Engineer: A tryptophan in a loop stands out at this site on the target, a YdhG-like domain-containing protein from Alphaproteobacteria.

The target sequence is: MSDKVDAYIAALDGWQADTARLLRQEIAAAGDLAEDFKWGHPIWSAGGAVCLFKSFKSHMTFAFWRGAQLTDLDPRLEPGGSFNMAAIKLTGPDQITSNEVGRLVAAAIALNREHGDPMKTARA

The starting minibinder, 67 residues long, is: MSEEMIEKIIEDFENGTESASLMFPIIYEYLKDEYGKKKPELIEEMKEYLEKDDFKKVGQTIKKILQ

Backbone model:
């Protein structure tokens, strides 16, 4: 567990802090992921990039490098930048559950096992 | 990385589009690989602007790196 992720979450307030704690806990529980802090937010990897979340003034973004391939599991995933990345926009408390997080993260890990690091595919 | 993808990323950053930050890990690694030895200060500035959520400055800095 990263001290920088600890500090990032500790600086959050209200529903964003609660959501960040849930995301971190359920991401870690979904598999054997490496937790890191890069580019100003937490990130997770397993056989390549998996997911990240980032807090903004009035919302949070929970994003997956393979999110375009996960939309059947959660239609809230909307493409954001690249063809493969997609994100869920969270705007208040209780908008994502532990089960939803676990399903998405486990599926993303499985896609990395099958197809490799999505950052390499997105660069091609 | 395609020229069209890079131009789209720059445009999204300059417009202040928050979703552009999702592409930052990819564009950052690409630019660090290509320009990290030649323009290390601009690479660092780009990262610092992203960490401050100054998306317009991120886009402007990408353009400077690519000149």
């Amino acid at each position: 567990m990263s001290d920088k992720v600890d500090a990032y979450i500790a600086a959050l307030d209200g529903w964003q802090a609660d959501t960040a704690r849930l995301l971190r806990q359920e991401i870690a529980a979904a598999g054997d992921l490496a937790e890191d802090f890069k580019w100003g937010h937490p990130i997770w990897s397993a056989g390549g990039a998996v997911c990240l979340f980032k807090s903004f003034k009035s919302h949070m973004t929970f994003a997956f490098w393979r999110g375009a391939q996960l939309t059947d599991l959660d239609p809230r995933l909307e493409p954001g930048g690249s063809f493969n990345m997609a994100a869920i926009k969270l705007t208040g408390p209780d908008q994502i559950t532990s089960n939803e997080v676990g399903r998405l993260v486990a599926a993303a890990i499985a896609l990395n096992r099958e197809h490799g690091d999505p950052m390499k595919t997105a660069r091609a | 990385m395609s020229e069209e993808m890079i131009e789209k990323i720059i445009e999204d950053f300059e417009n202040g589009t928050e979703s552009a930050s999702l592409m930052f890990p990819i564009i950052y690694e690409y630019l660090k690989d290509e320009y990290g030895k030649k323009k290390p200060e601009l690479i660092e500035e780009m990262k610092e602007y992203l960490e401050k959520d100054d998306f317009k400055k991120v886009g402007q800095t990408i353009k400077k790196i690519l000149q």

Analyst: The complexes we discuss are computed models, so every binding outcome is a prediction rather than a measurement.

Engineer: With P25Y, in binder helix 2, would you call the mutant a stronger or weaker binder?

Analyst: Neither; it is predicted to be comparable to the start. Neither version settles into a reliable position on the target, so I can't assign contacts to the proline or the tyrosine. The start remains the running best.

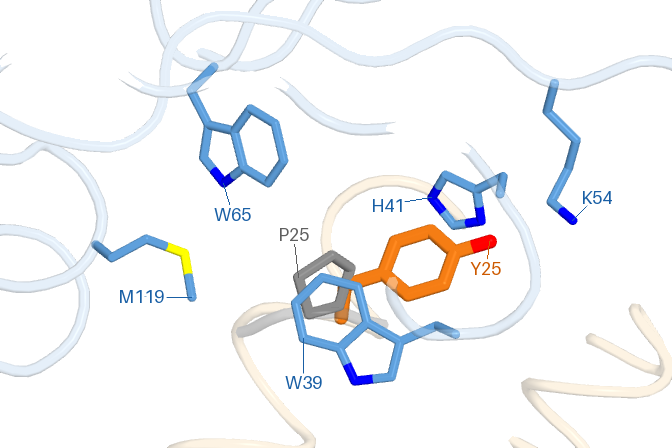
P25Y near target W39, H41, K54, W65 and M119, with the old side chain gray, the new one orange and target residues blue. Dashes in these pictures mark polar contacts in a single prediction; some don't hold up in repeat predictions, and the text doesn't count them.

Engineer: Which way does D33Q, also in helix 2, shift affinity?

Analyst: Neither way; predicted affinity is about unchanged. The replacement removes a negative charge, but the binder's placement stays uncertain, and we keep D33.

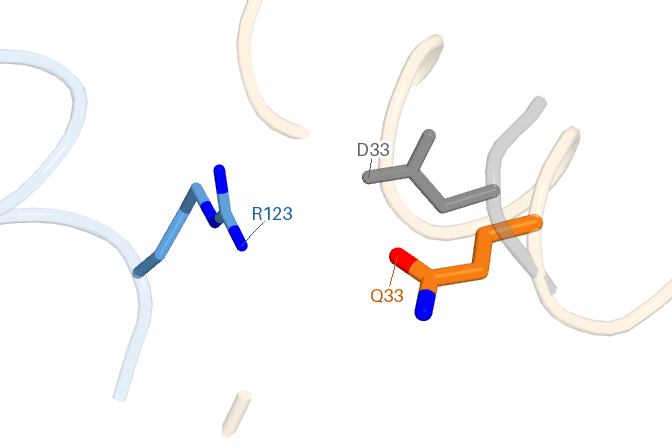
D33Q beside target R123.

Engineer: Does binding survive Y28V, in the same helix, intact?

Analyst: No, it is predicted to weaken. Valine gives up aromatic surface and suits helices poorly, which may matter, but there is no trustworthy pose to explain the loss.

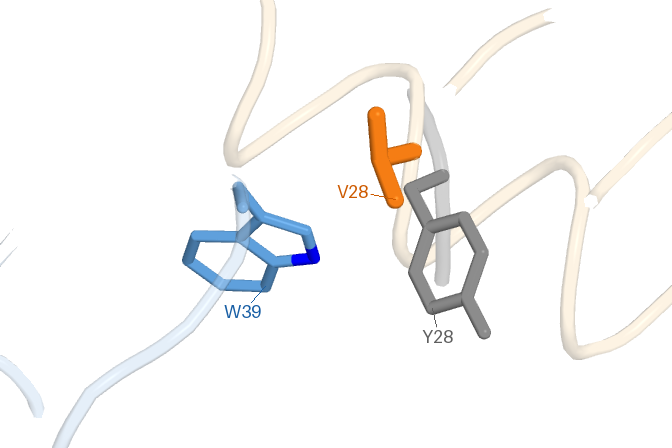
Y28V beside target W39.

Engineer: Does K32M, one turn along, strengthen binding?

Analyst: No, modelled binding stays about the same. Trading a positive charge for a hydrophobic chain leaves the docking unresolved, so the start is still the running best.

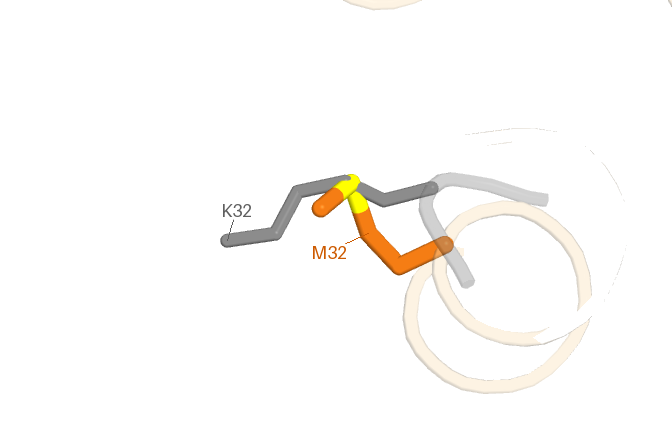
K32M, with no target residue near enough to draw.

Engineer: Assume L50Y is introduced in helix 3. Is binding predicted to drop?

Analyst: No, it's predicted to rise sharply. With leucine there is no dependable pose, whereas Y50 lies against target W39, H41 and K54 and hydrogen-bonds to H41. Tyrosine offers both a broad ring and a polar tip, which probably suits this partly aromatic, partly polar patch and helps fix the binder's orientation. This mutant becomes the running best.

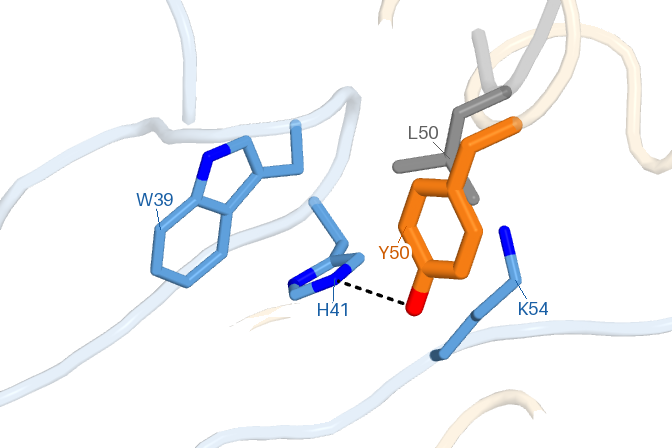
L50Y with target W39, H41 and K54.

Engineer: Would you expect I26F, in helix 2, to help the binder engage?

Analyst: No, predicted engagement seems unaffected. Isoleucine touches target F83, and phenylalanine also reaches W65, M85 and M119. The wider contact brings no clear benefit, so I26 stays.

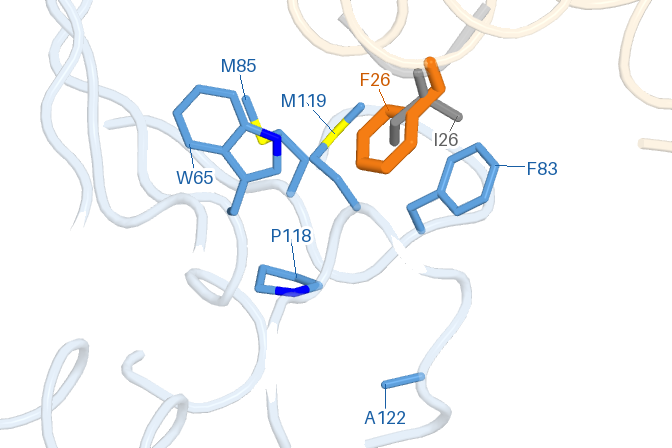
I26F among target W65, F83, M85 and M119.

Engineer: If E51I is made in helix 3, is the result a stronger or weaker binder?

Analyst: Stronger, by prediction. Glutamate rests on target W39, while isoleucine covers both W39 and G40. A compact hydrophobic chain plausibly suits that loop better than a charge does. Binder K47 loses touch with W39, but binder E29 gains a hydrogen bond to it, and Y50 gains a backbone hydrogen bond with target K54. The running best is now L50Y/E51I.

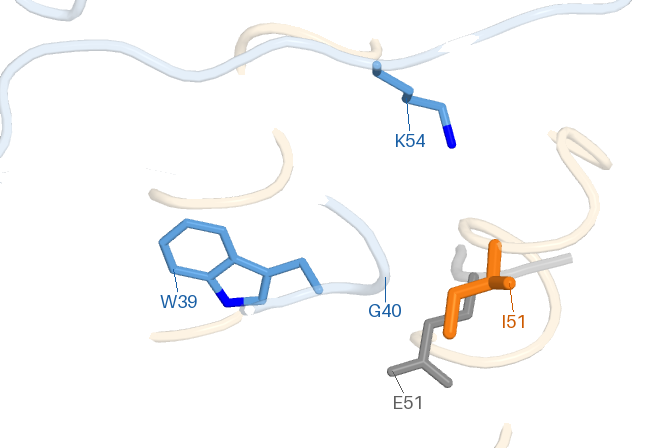
E51I with target W39, G40 and K54.

Engineer: On that background, predict the direction in which I26F shifts affinity.

Analyst: Neither direction; computed affinity holds about level. Here isoleucine meets target A122, and phenylalanine adds W65, F83, M85 and M119. Other contacts come and go, with binder L22 leaving target G80 and binder I51 leaving target W39. The gains and losses may cancel, and the replacement isn't kept.

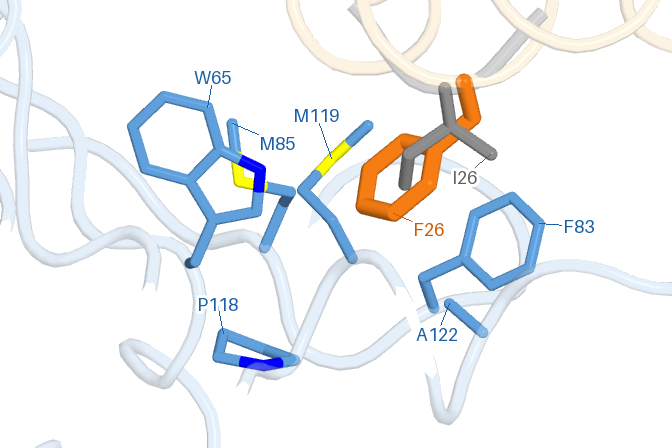
I26F among target W65, F83, M85, M119 and A122.

Engineer: Does binding come through P25V intact?

Analyst: No, it is predicted to weaken greatly. Proline sits against target W39 and W65. Valine keeps both and adds M85, yet binder E18 leaves target F56, and the backbone bond between binder Y50 and target K54 disappears. Proline's ring often stacks well on tryptophan, and its shape may set how helix 2 lies on the target.

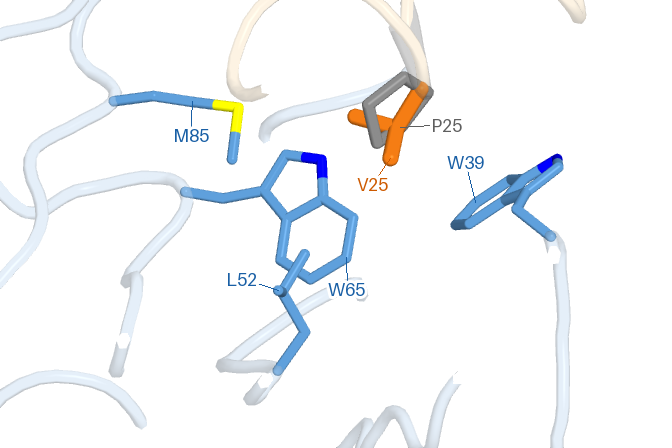
P25V with target W39, L52, W65 and M85.

Engineer: Does S19L, early in helix 2, strengthen binding?

Analyst: No, predicted binding stays much the same. Serine only grazes target G80. Leucine reaches target E78 instead, while binder L22 loses its G80 contact. A hydrophobic chain probably gains little beside an acid, and S19 stays.

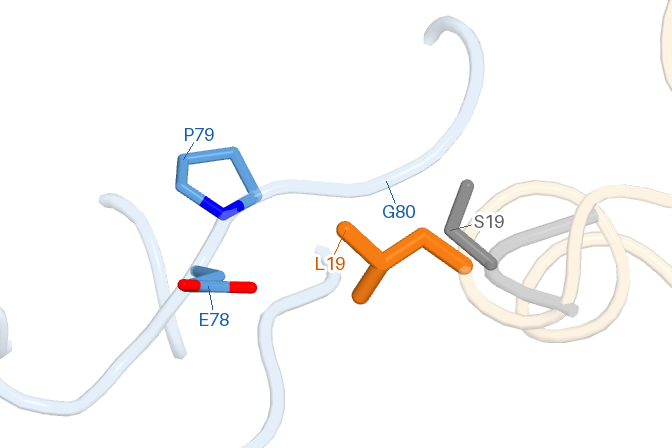
S19L beside target E78, P79 and G80.

Engineer: Suppose E18Y is introduced next door. Is binding predicted to drop?

Analyst: Yes, it's predicted to drop. Glutamate contacts target F56 and H59 and hydrogen-bonds to the histidine. Tyrosine touches target H59 and T61 without that bond, and binder Y50 loses its backbone bond with target K54. I infer that the acid's polar pairing is worth more here than a ring.

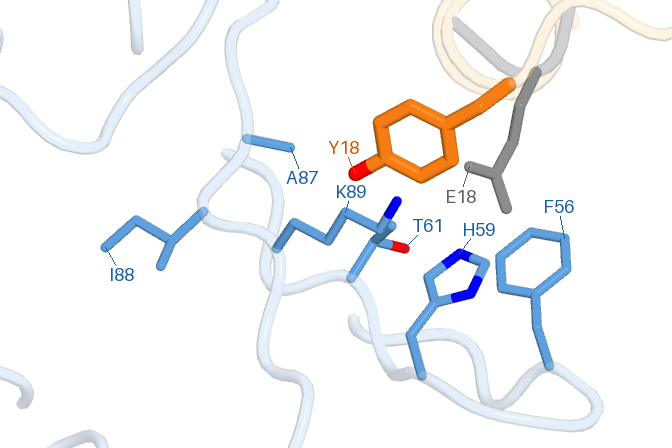
E18Y near target F56, H59, T61 and K89.

Engineer: Would you expect M23D, in helix 2, to help engagement?

Analyst: Yes, it is expected to help. Methionine touches only target G81, whereas aspartate lies along G81, S82 and F83 and hydrogen-bonds to the S82 backbone. A short carboxylate is a good partner for a loop's exposed backbone, and may draw this one closer. In binder helix 1, M5 now meets target S82, and I9 meets S82 and F83, although contacts with target F56 and A86 are lost from helix 2. The running best becomes M23D/L50Y/E51I.

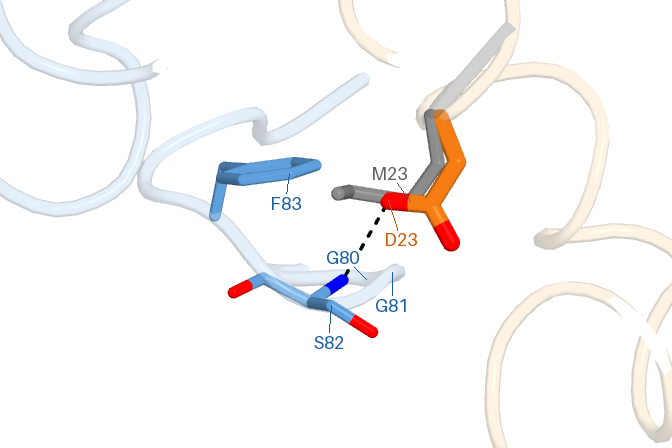
M23D beside target G80, G81, S82 and F83.

Engineer: With E29R, further along that helix, would you call the mutant stronger or weaker?

Analyst: Far weaker, in the prediction. Glutamate hydrogen-bonds to target W39 and nestles against W39, M119 and R123. Arginine retains only M119 and brings its positive charge close to R123. Repulsion and the missing hydrogen bond probably both contribute.

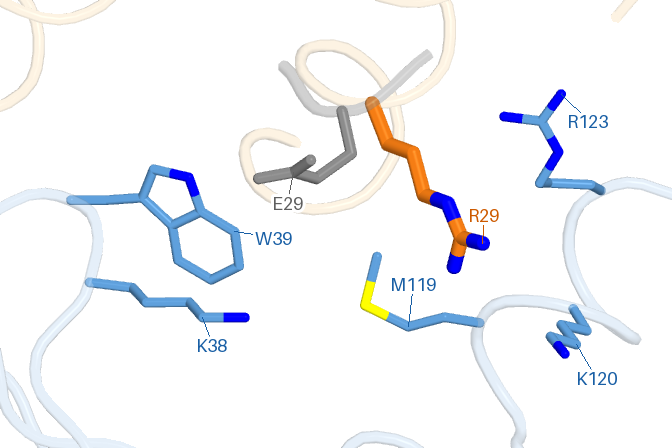
E29R with target W39, M119 and R123.

Engineer: Which way does P25V shift affinity now that the binder carries D23?

Analyst: Downward; predicted affinity falls steeply. Valine again adds target M85 to proline's W39 and W65 contacts. Some packing appears elsewhere, but binder E18 loses a salt bridge with target K89. A large loss on both backgrounds suggests that proline's geometry matters more than extra contact.

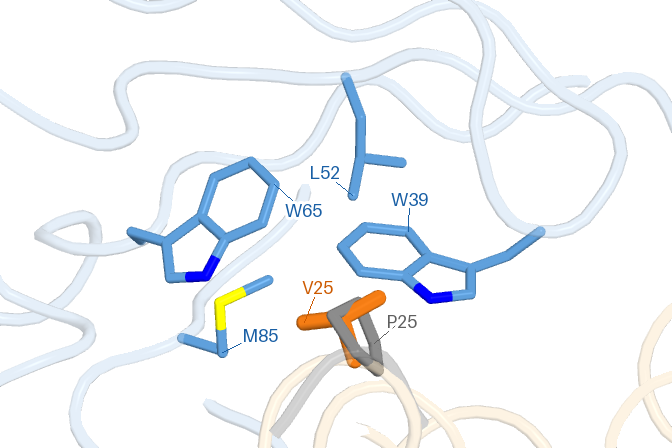
P25V among target W39, L52, W65 and M85.

Engineer: Does binding survive L22E, in helix 2, intact?

Analyst: No, modelled binding weakens. Leucine spans target G80, M85 and A87, while glutamate keeps only A87. Binder S19 gains a hydrogen bond to the target G80 backbone, but binder E18 loses its bond to target H59. This largely nonpolar patch likely accommodates a charge poorly.

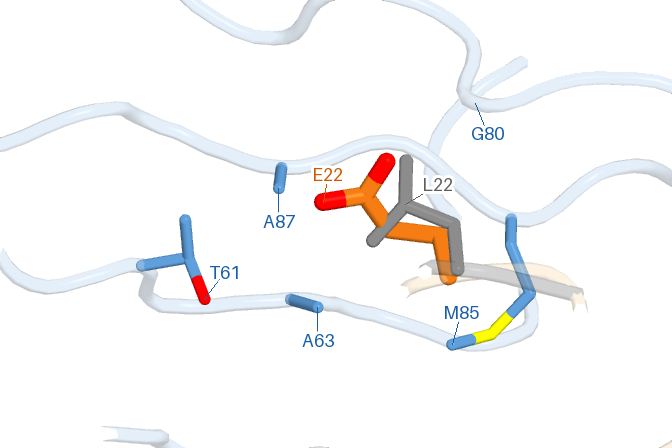
L22E near target G80, M85 and A87.

Engineer: Does I51F, in helix 3, strengthen binding?

Analyst: No, predicted binding gets much weaker. Both side chains contact target W39 and G40, but with phenylalanine, neighbouring binder Y50 loses its packing and hydrogen bond with target H41. The larger ring may push that tyrosine out of place, and we keep I51.

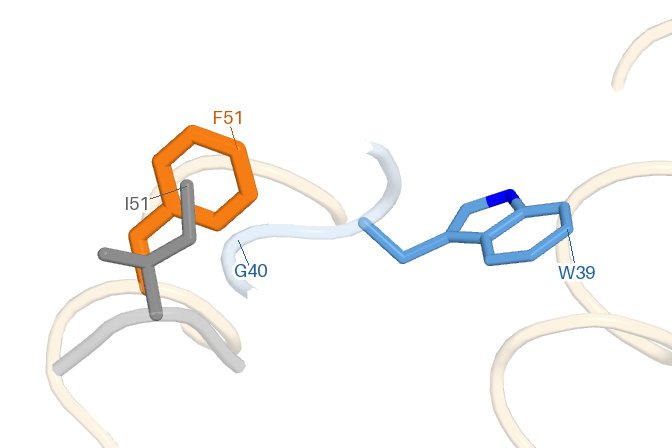
I51F beside target W39 and G40.

Engineer: Assume M5T is introduced in helix 1. Is binding predicted to drop?

Analyst: No, it's predicted to stay level. Methionine touches target S82 and F83, and the shorter threonine keeps F83 alone. That S82 contact seems dispensable, and the running best is unchanged.

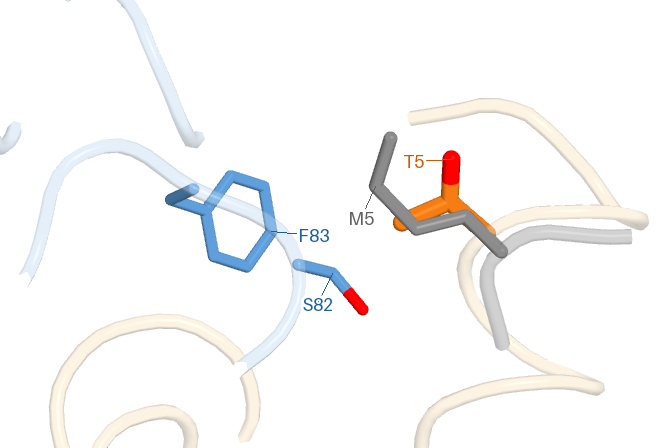
M5T beside target S82 and F83.

Engineer: Would you expect L22W to help the binder engage?

Analyst: No, it is expected to hinder engagement. Tryptophan keeps leucine's contacts with target G80, M85 and A87 and adds P79. Despite new packing elsewhere, binder E18 loses its salt bridge with target K89, and binder M5 leaves target S82. Taken with L22E, this suggests the patch prefers a nonpolar chain of moderate size.

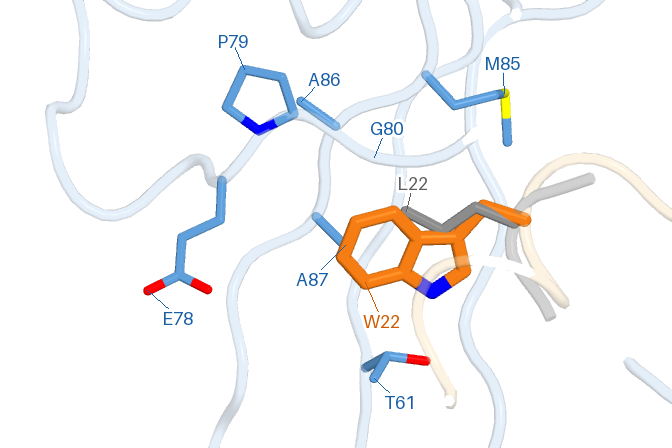
L22W among target P79, G80, M85 and A87.

Engineer: Which design is best overall?

Analyst: M23D/L50Y/E51I, which is predicted to bind far better than the start and has a confidently modelled interface.

Its sequence is: MSEEMIEKIIEDFENGTESASLDFPIIYEYLKDEYGKKKPELIEEMKEYYIKDDFKKVGQTIKKILQ

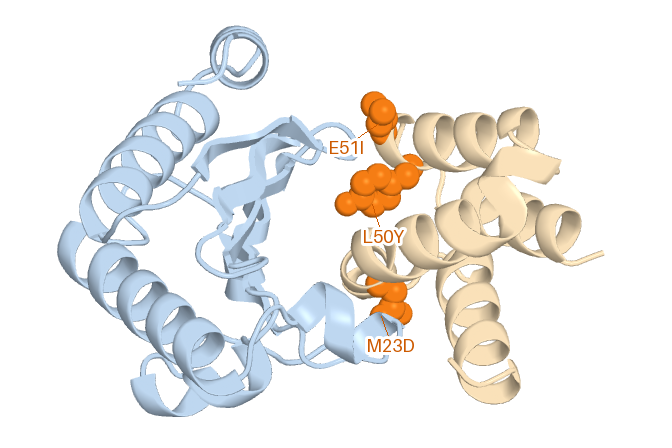
The whole final complex, with the target pale blue, the binder pale orange and the side chains changed by M23D/L50Y/E51I as orange spheres.

Engineer: So what does this target want from a binder?

Analyst: The predictions favor surrounding target W39, here with binder F24, P25, Y28 and E29 from helix 2 and K47, Y50 and I51 from helix 3. They favor tyrosine at binder position 50 to hydrogen-bond with target H41, a compact hydrophobic residue such as isoleucine at 51, and proline at 25 against target W39 and W65.

They also favor acids that have specific partners: binder E18 with target H59 and K89, binder D23 with the target S82 backbone, and binder E29 with target W39 beside R123. Leucine at binder position 22 suits the patch around target M85 and A87.

Binder positions 5, 19 and 26 appear to tolerate the replacements tried, and wider contact alone is no sign of better predicted binding. The models argue against valine at 25 or 28, tyrosine at 18, a positive charge at 29, an acid at 22, and bulky rings at 22 or 51.